Reading a minibinder interface, one variant at a time

A site built from loops and a few strands poses a mixed chemical problem. Aromatic and aliphatic side chains lie beside charges and exposed backbone, so a binder must cover greasy surface while compensating any polar group it pulls away from water. The target here is an Acinetobacter protein containing a bacterial transcription activator effector binding domain, and the binder is a helical minibinder of 79 residues. Every structure and binding outcome below is a computed prediction, and none comes from an experiment.

Target sequence: MMTLTQAHTALLERVSQFTGIDQSRILYPQSKQPFTVPASGLWCSVDILASQSLISGIADSPQTRRTSIIQITCYARPNTGLNALNSLVDAWLSHLEYYQIEQLECLNGEVVQDENTDFVMRYIRVPYRIN

Starting binder: SNGAFLRYAETHGRKPASEVRRMLKAAKAGDEEARNQLLSYYQKEVLFFQIKLEFKGVSPAEIQRQIEIAYAEIERLVQ

Predicted complex (target, then binder):
Amino acid sequence: MMTLTQAHTALLERVSQFTGIDQSRILYPQSKQPFTVPASGLWCSVDILASQSLISGIADSPQTRRTSIIQITCYARPNTGLNALNSLVDAWLSHLEYYQIEQLECLNGEVVQDENTDFVMRYIRVPYRIN
Amino acid sequence: SNGAFLRYAETHGRKPASEVRRMLKAAKAGDEEARNQLLSYYQKEVLFFQIKLEFKGVSPAEIQRQIEIAYAEIERLVQ
């Protein structure tokens, strides 16, 4: 039976197989190698969200409490156009949605838009479960 | 004990200082989930720290050095 740690490893391995952006532009969680924001071009960060921190006390549904999420955040600097950013998001969804290995199953993803003075962002949230 | 990044994070960090202190206490007590969440939090704060340095006109070479120092501080702090 797949453990939580094994699921995290499998998900990060799947992320490492993504070819839609250079791997040097992806900030992995808990990396020991320093990461700096590229001077130009797109970059990403990866987070595996703990189900408790995602659903901490606000959900009435058992379905919400069982959902864990891998989140890919895609970043673009301001005034660099959105076509490449949106294409990257589509590539991530295609790579992660409905991915299945052993007891691990990724589900339908959701994209949330955000921006601040420094970046235009897309949060790609792909729920997963261990069956 | 007060590197530039840690001073930045104490003053401008997106999480309340009390929450960060609770997470640090849990991580030091062996809570691996708290340690991992804290690492992820600080790594993202380093990105905003870099942007602040760029805005102030800090050279790329000095920014790289400050980022390396910040990573070393984070590792020491959450170990």

Each round mutates the reference, meaning the best design so far, and is judged against it. Mutations always belong to the binder, which meets the target through helices 3 and 4.

Round 1 makes Q50L, a predicted loss. From helix 3, the binder's Gln50 rests against target Thr36 and Val37 and hydrogen bonds to the Val37 backbone. A leucine side chain cannot make that bond, which may explain the result, although the variant has no reliable pose to inspect.

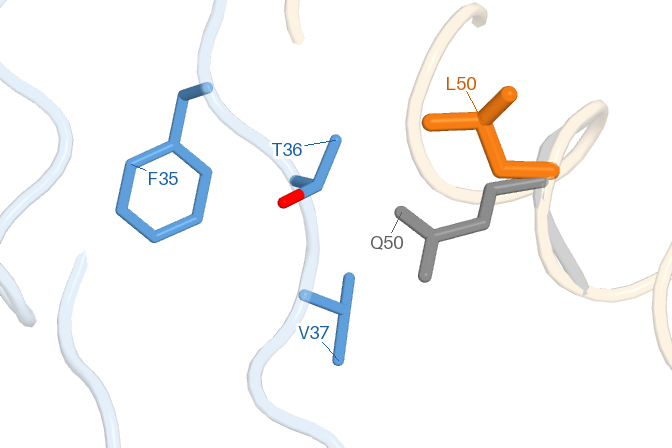
Q50L overlaid on the reference pose near Phe35, Thr36 and Val37, with the old side chain gray, the new one orange and target residues blue. In every panel, a dashed line is a polar contact in that particular model; a bond that most other predictions lack is treated as absent in the text.

In round 2, Q43Y+I51W is predicted to bind worse. On helix 3, Gln43 hydrogen bonds to the backbone of target Gln30 and Ser31, while Ile51 lies against target Asp118 and Phe119. The variant cannot be placed with confidence, and either the missing amide or the added bulk could be responsible.

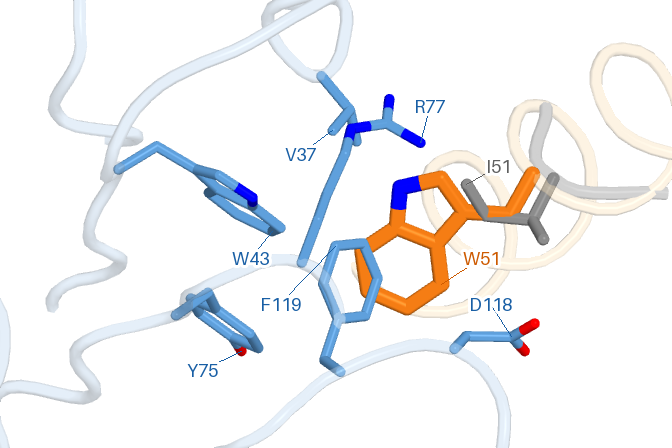
I51W overlaid on the reference pose among target Trp43, Tyr75, Arg77, Asp118 and Phe119.

Round 3, L47V+Y71L, is computed to be unfavorable. The binder's Leu47, on helix 3, meets a hydrophobic patch of target Leu27, Phe35, Val37 and Trp43. Its Tyr71, on helix 4, touches target Gln33 and Pro34 and hydrogen bonds to the Phe35 backbone. Both replacements are smaller and may fall short of these partners, but the resulting pose is uncertain.

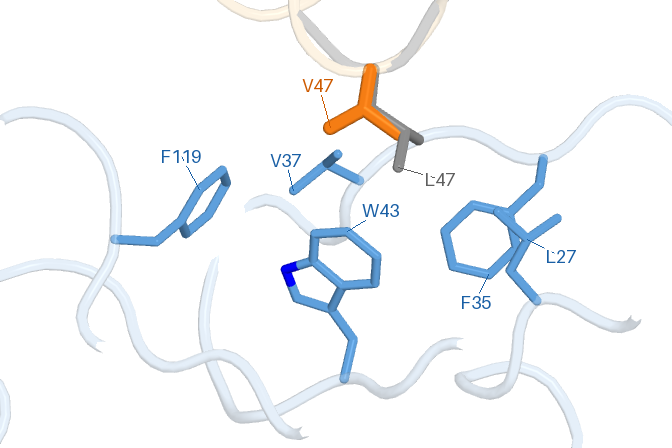
L47V overlaid on the reference pose beside target Leu27, Phe35, Val37 and Trp43.

Round 4 tests I51Y alone, and it is predicted to destabilize the complex. No dependable pose emerges. Taken with the earlier tryptophan, this suggests that a large ring fits poorly where isoleucine meets target Asp118 and Phe119. The starting design remains the reference.

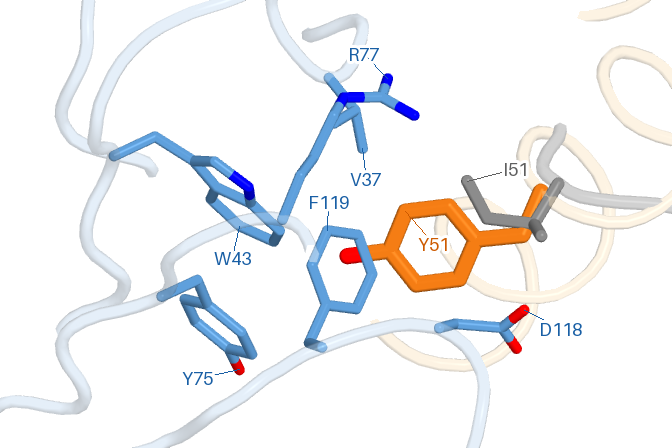
I51Y overlaid on the reference pose near target Arg77, Asp118 and Phe119.

Round 5 makes L47I, a large predicted gain. Isoleucine touches the same target residues as leucine: Leu27, Phe35, Val37 and Trp43. The contacts therefore do not explain the difference, though moving the branch closer to the backbone may improve the fit without changing size or polarity. L47I enters the reference.

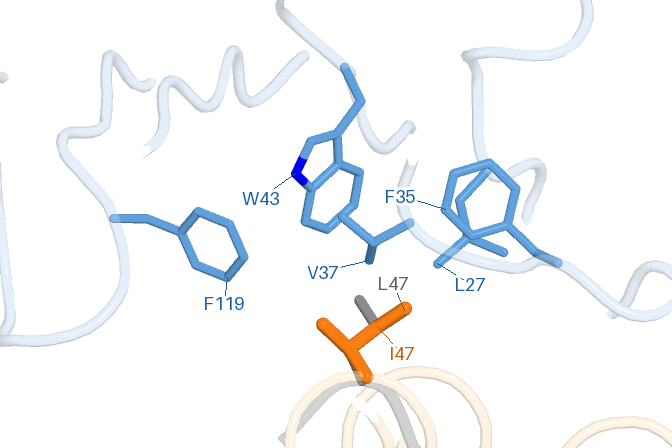
L47I beside target Leu27, Phe35, Val37, Trp43 and Phe119.

With N36G+Q43Y, the round 6 variant is predicted to bind far worse. Both original side chains lie on helix 3 against target Gln30, and the variant has no trustworthy placement. Glycine removes a side chain and tends to loosen helices, while tyrosine again replaces the amide that bonds to the target backbone. Either could contribute.

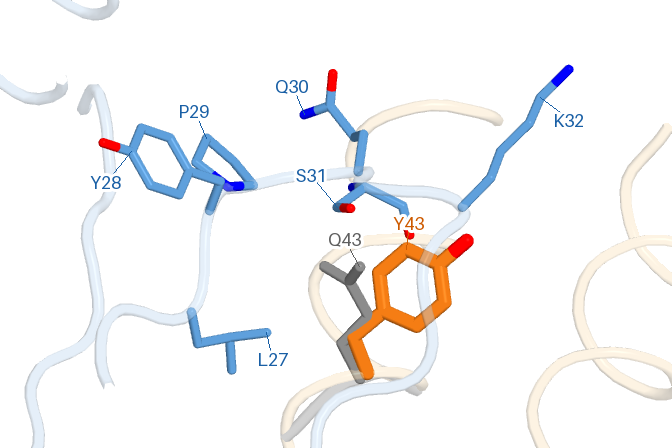
Q43Y overlaid on the reference pose along target Leu27 through Lys32.

A large predicted loss follows K44R+Q50M in round 7. The binder's Lys44, on helix 3, forms a salt bridge with target Asp47, and arginine keeps that charge in a different shape. Methionine cannot reproduce the bond from Gln50 to the target Val37 backbone. That echoes round 1, but paired mutations and an uncertain pose leave the cause open.

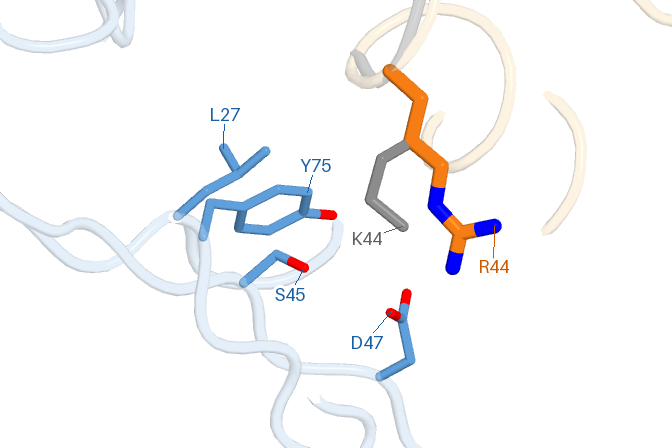
K44R overlaid on the reference pose near target Leu27, Ser45, Asp47 and Tyr75.

Round 8 brings L39I+F55K, both on helix 3, and is predicted to stabilize the complex. Ile39 leans on target Gln30 just as leucine does. Phe55 has no consistent target contact, whereas Lys55 forms a salt bridge with target Asp118. The new charge pair is a plausible explanation, though neither mutation is tested alone. Both are carried forward.

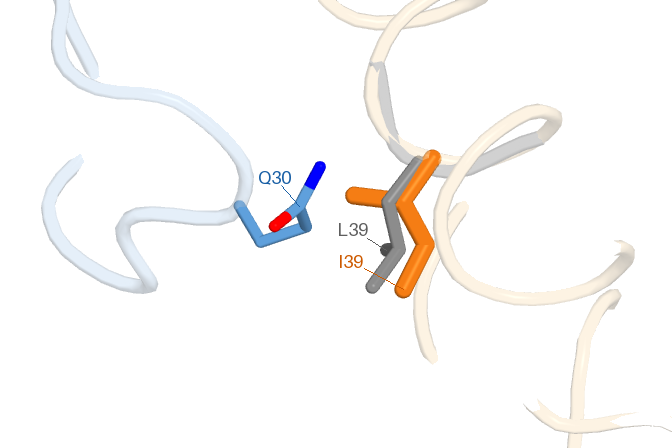
L39I next to target Gln30.

Round 9, N36T+E54V, is computed to be strongly unfavorable. Thr36 still touches target Gln30, but the backbone hydrogen bond made by Asn36 disappears. Farther along helix 3, Glu54 forms a salt bridge with target Arg77, while valine finds no steady partner. Nearby contacts also shift: binder Gln50 gains a bond to the target Phe35 backbone, and binder Ile67 replaces Glu68 against target Pro34. These apparently do not make up for the lost polar interactions.

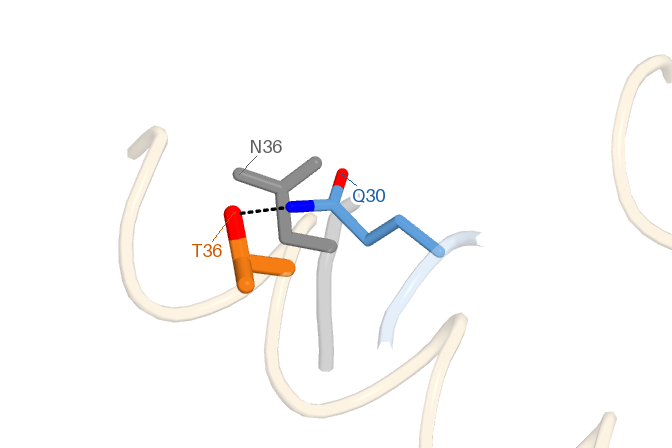
N36T next to target Gln30.

In round 10, I51E+E54Y gives a large predicted loss. Glu51 stays against target Asp118 and Phe119 and takes over the salt bridge to Arg77, while Tyr54 makes no lasting contact. Among other shifts, binder Phe48 reaches target Phe119 and binder Glu68 leaves target Pro34. New contacts need not mean a better design: a carboxylate in this partly nonpolar spot may cost more to strip of water than its bridge repays.

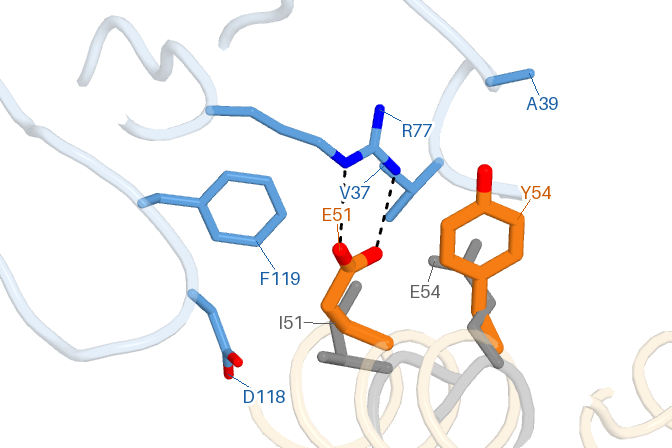
I51E+E54Y among target Val37, Arg77, Asp118 and Phe119.

E54Q+Y71W, in round 11, is predicted to destabilize the complex greatly. Neutral Gln54 only grazes target Arg77, so the salt bridge is gone. Trp71 spreads across target Leu27, Ser31, Gln33, Pro34 and Phe35, but lacks tyrosine's hydrogen bond to the Phe35 backbone. Broader packing seems a poor trade for these polar interactions.

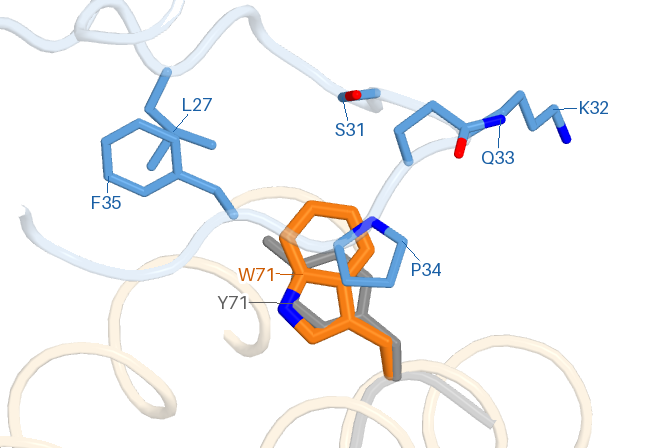
Y71W beside target Leu27 and Ser31 through Phe35.

Round 12 makes S40Q+Q64L, and the variant is predicted to bind worse. In the reference, Ser40 on helix 3 hydrogen bonds to target Gln30, and Gln64 on helix 4 to target Thr36. Gln40 instead rests on target Pro29, and Leu64 hardly reaches Thr36. Losing either bond could account for the result.

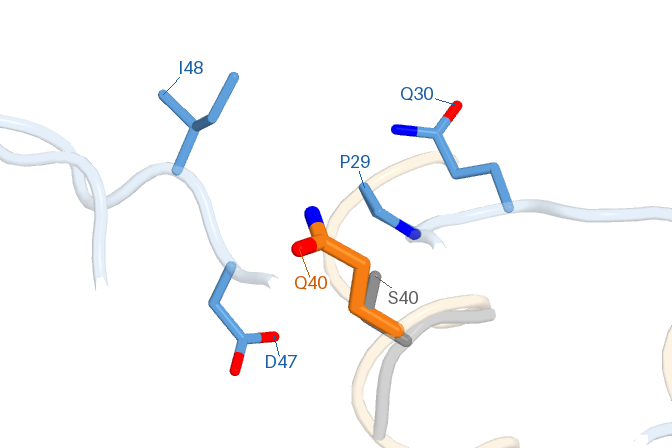
S40Q near target Pro29, Gln30, Asp47 and Ile48.

Round 13, I47P+L77A, is computed to be favorable. Pro47 keeps contact with target Val37 and Trp43 but gives up Leu27 and Phe35. Binder position 77, on helix 4, has no steady target contact before or after. Elsewhere, binder Phe48 settles against target Asp118 and Phe119, and binder Lys44 adds packing against target Asp47, while binder Gln50 and Glu68 leave target Thr36 and Pro34, respectively. Proline usually disrupts a helix, so a local distortion may be reseating helix 3, but the effects of the two mutations cannot be separated. Both join the reference.

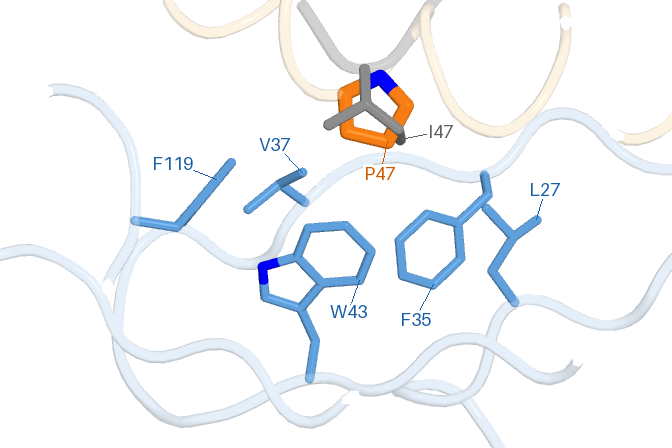
I47P beside target Leu27, Phe35, Val37, Trp43 and Phe119.

In round 14, P47M+Q50V is predicted to bind far worse. Methionine puts a long side chain where compact proline meets target Val37 and Trp43, and valine removes the amide that bonds to the Val37 backbone. The pose is unreliable, so both explanations are tentative.

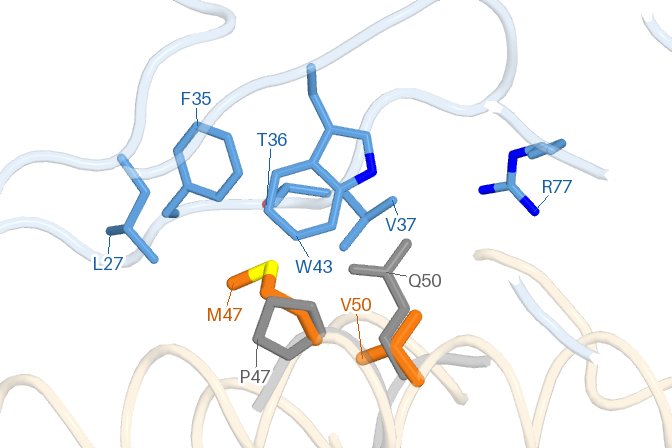
P47M+Q50V among target Phe35, Thr36, Val37 and Trp43.

Round 15 combines E54Q+K55Y, for a large predicted loss. The reference pairs Glu54 with target Arg77 and Lys55 with target Asp118. Both replacements are neutral and the variant finds no convincing placement, consistent with these charges helping to position the helix.

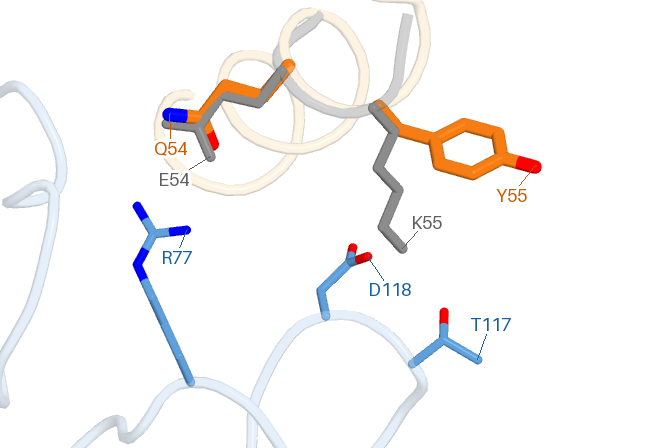
E54Q+K55Y overlaid on the reference pose near target Arg77, Thr117 and Asp118.

Round 16, I51L+E54K, is computed to be highly unfavorable. Leu51 keeps the contacts with target Asp118 and Phe119, but Lys54 has no steady partner. Binder Phe48 also leaves Asp118, while binder Gln50 regains target Thr36. Replacing the salt bridge to target Arg77 with a like charge is the likelier cause, though leucine may contribute.

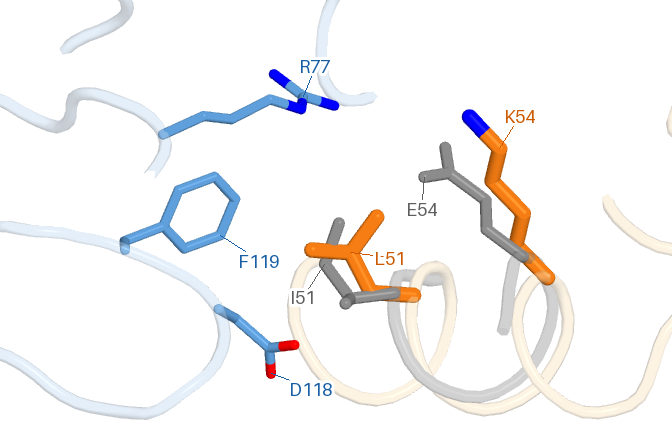
I51L+E54K near target Arg77, Asp118 and Phe119.

The best design overall is the reference from round 13. It carries L39I+L47P+F55K+L77A relative to the start and is predicted to bind far better, with a confidently modelled interface.

Final binder: SNGAFLRYAETHGRKPASEVRRMLKAAKAGDEEARNQLISYYQKEVPFFQIKLEKKGVSPAEIQRQIEIAYAEIERAVQ

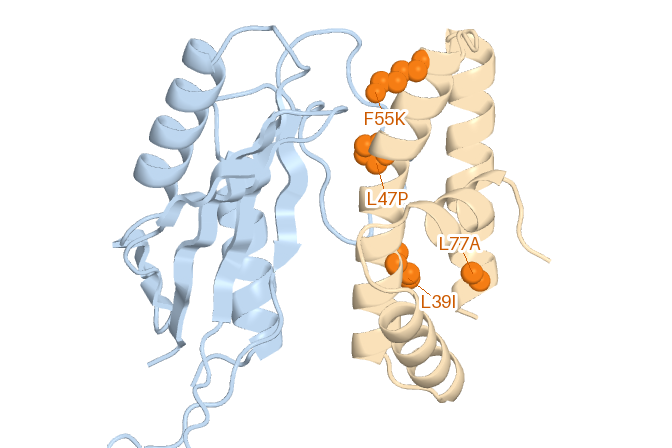
The whole final complex, with the target pale blue, the binder pale orange and side chains that differ from the start as orange spheres.

The predictions favor a binder with compact nonpolar side chains at the center of helix 3. At position 47, facing target Val37 and Trp43, isoleucine is preferred to leucine, and proline does better still when accompanied by L77A. Position 51 favors isoleucine against target Asp118 and Phe119. Beside these, the favored charges complement the target: Glu54 for its Arg77, Lys55 for its Asp118 and Lys44 for its Asp47.

Along the target's loops, the predictions favor side chains that hydrogen bond to backbone: binder Gln43 to Gln30 and Ser31, Gln50 to Val37, and Tyr71 to Phe35. They disfavor nonpolar replacements at binder position 50, large rings at 51 and every tested variant lacking the negative charge at 54. Much of this evidence comes from paired mutations, but it consistently argues against giving up a well-placed hydrogen bond or salt bridge for extra bulk.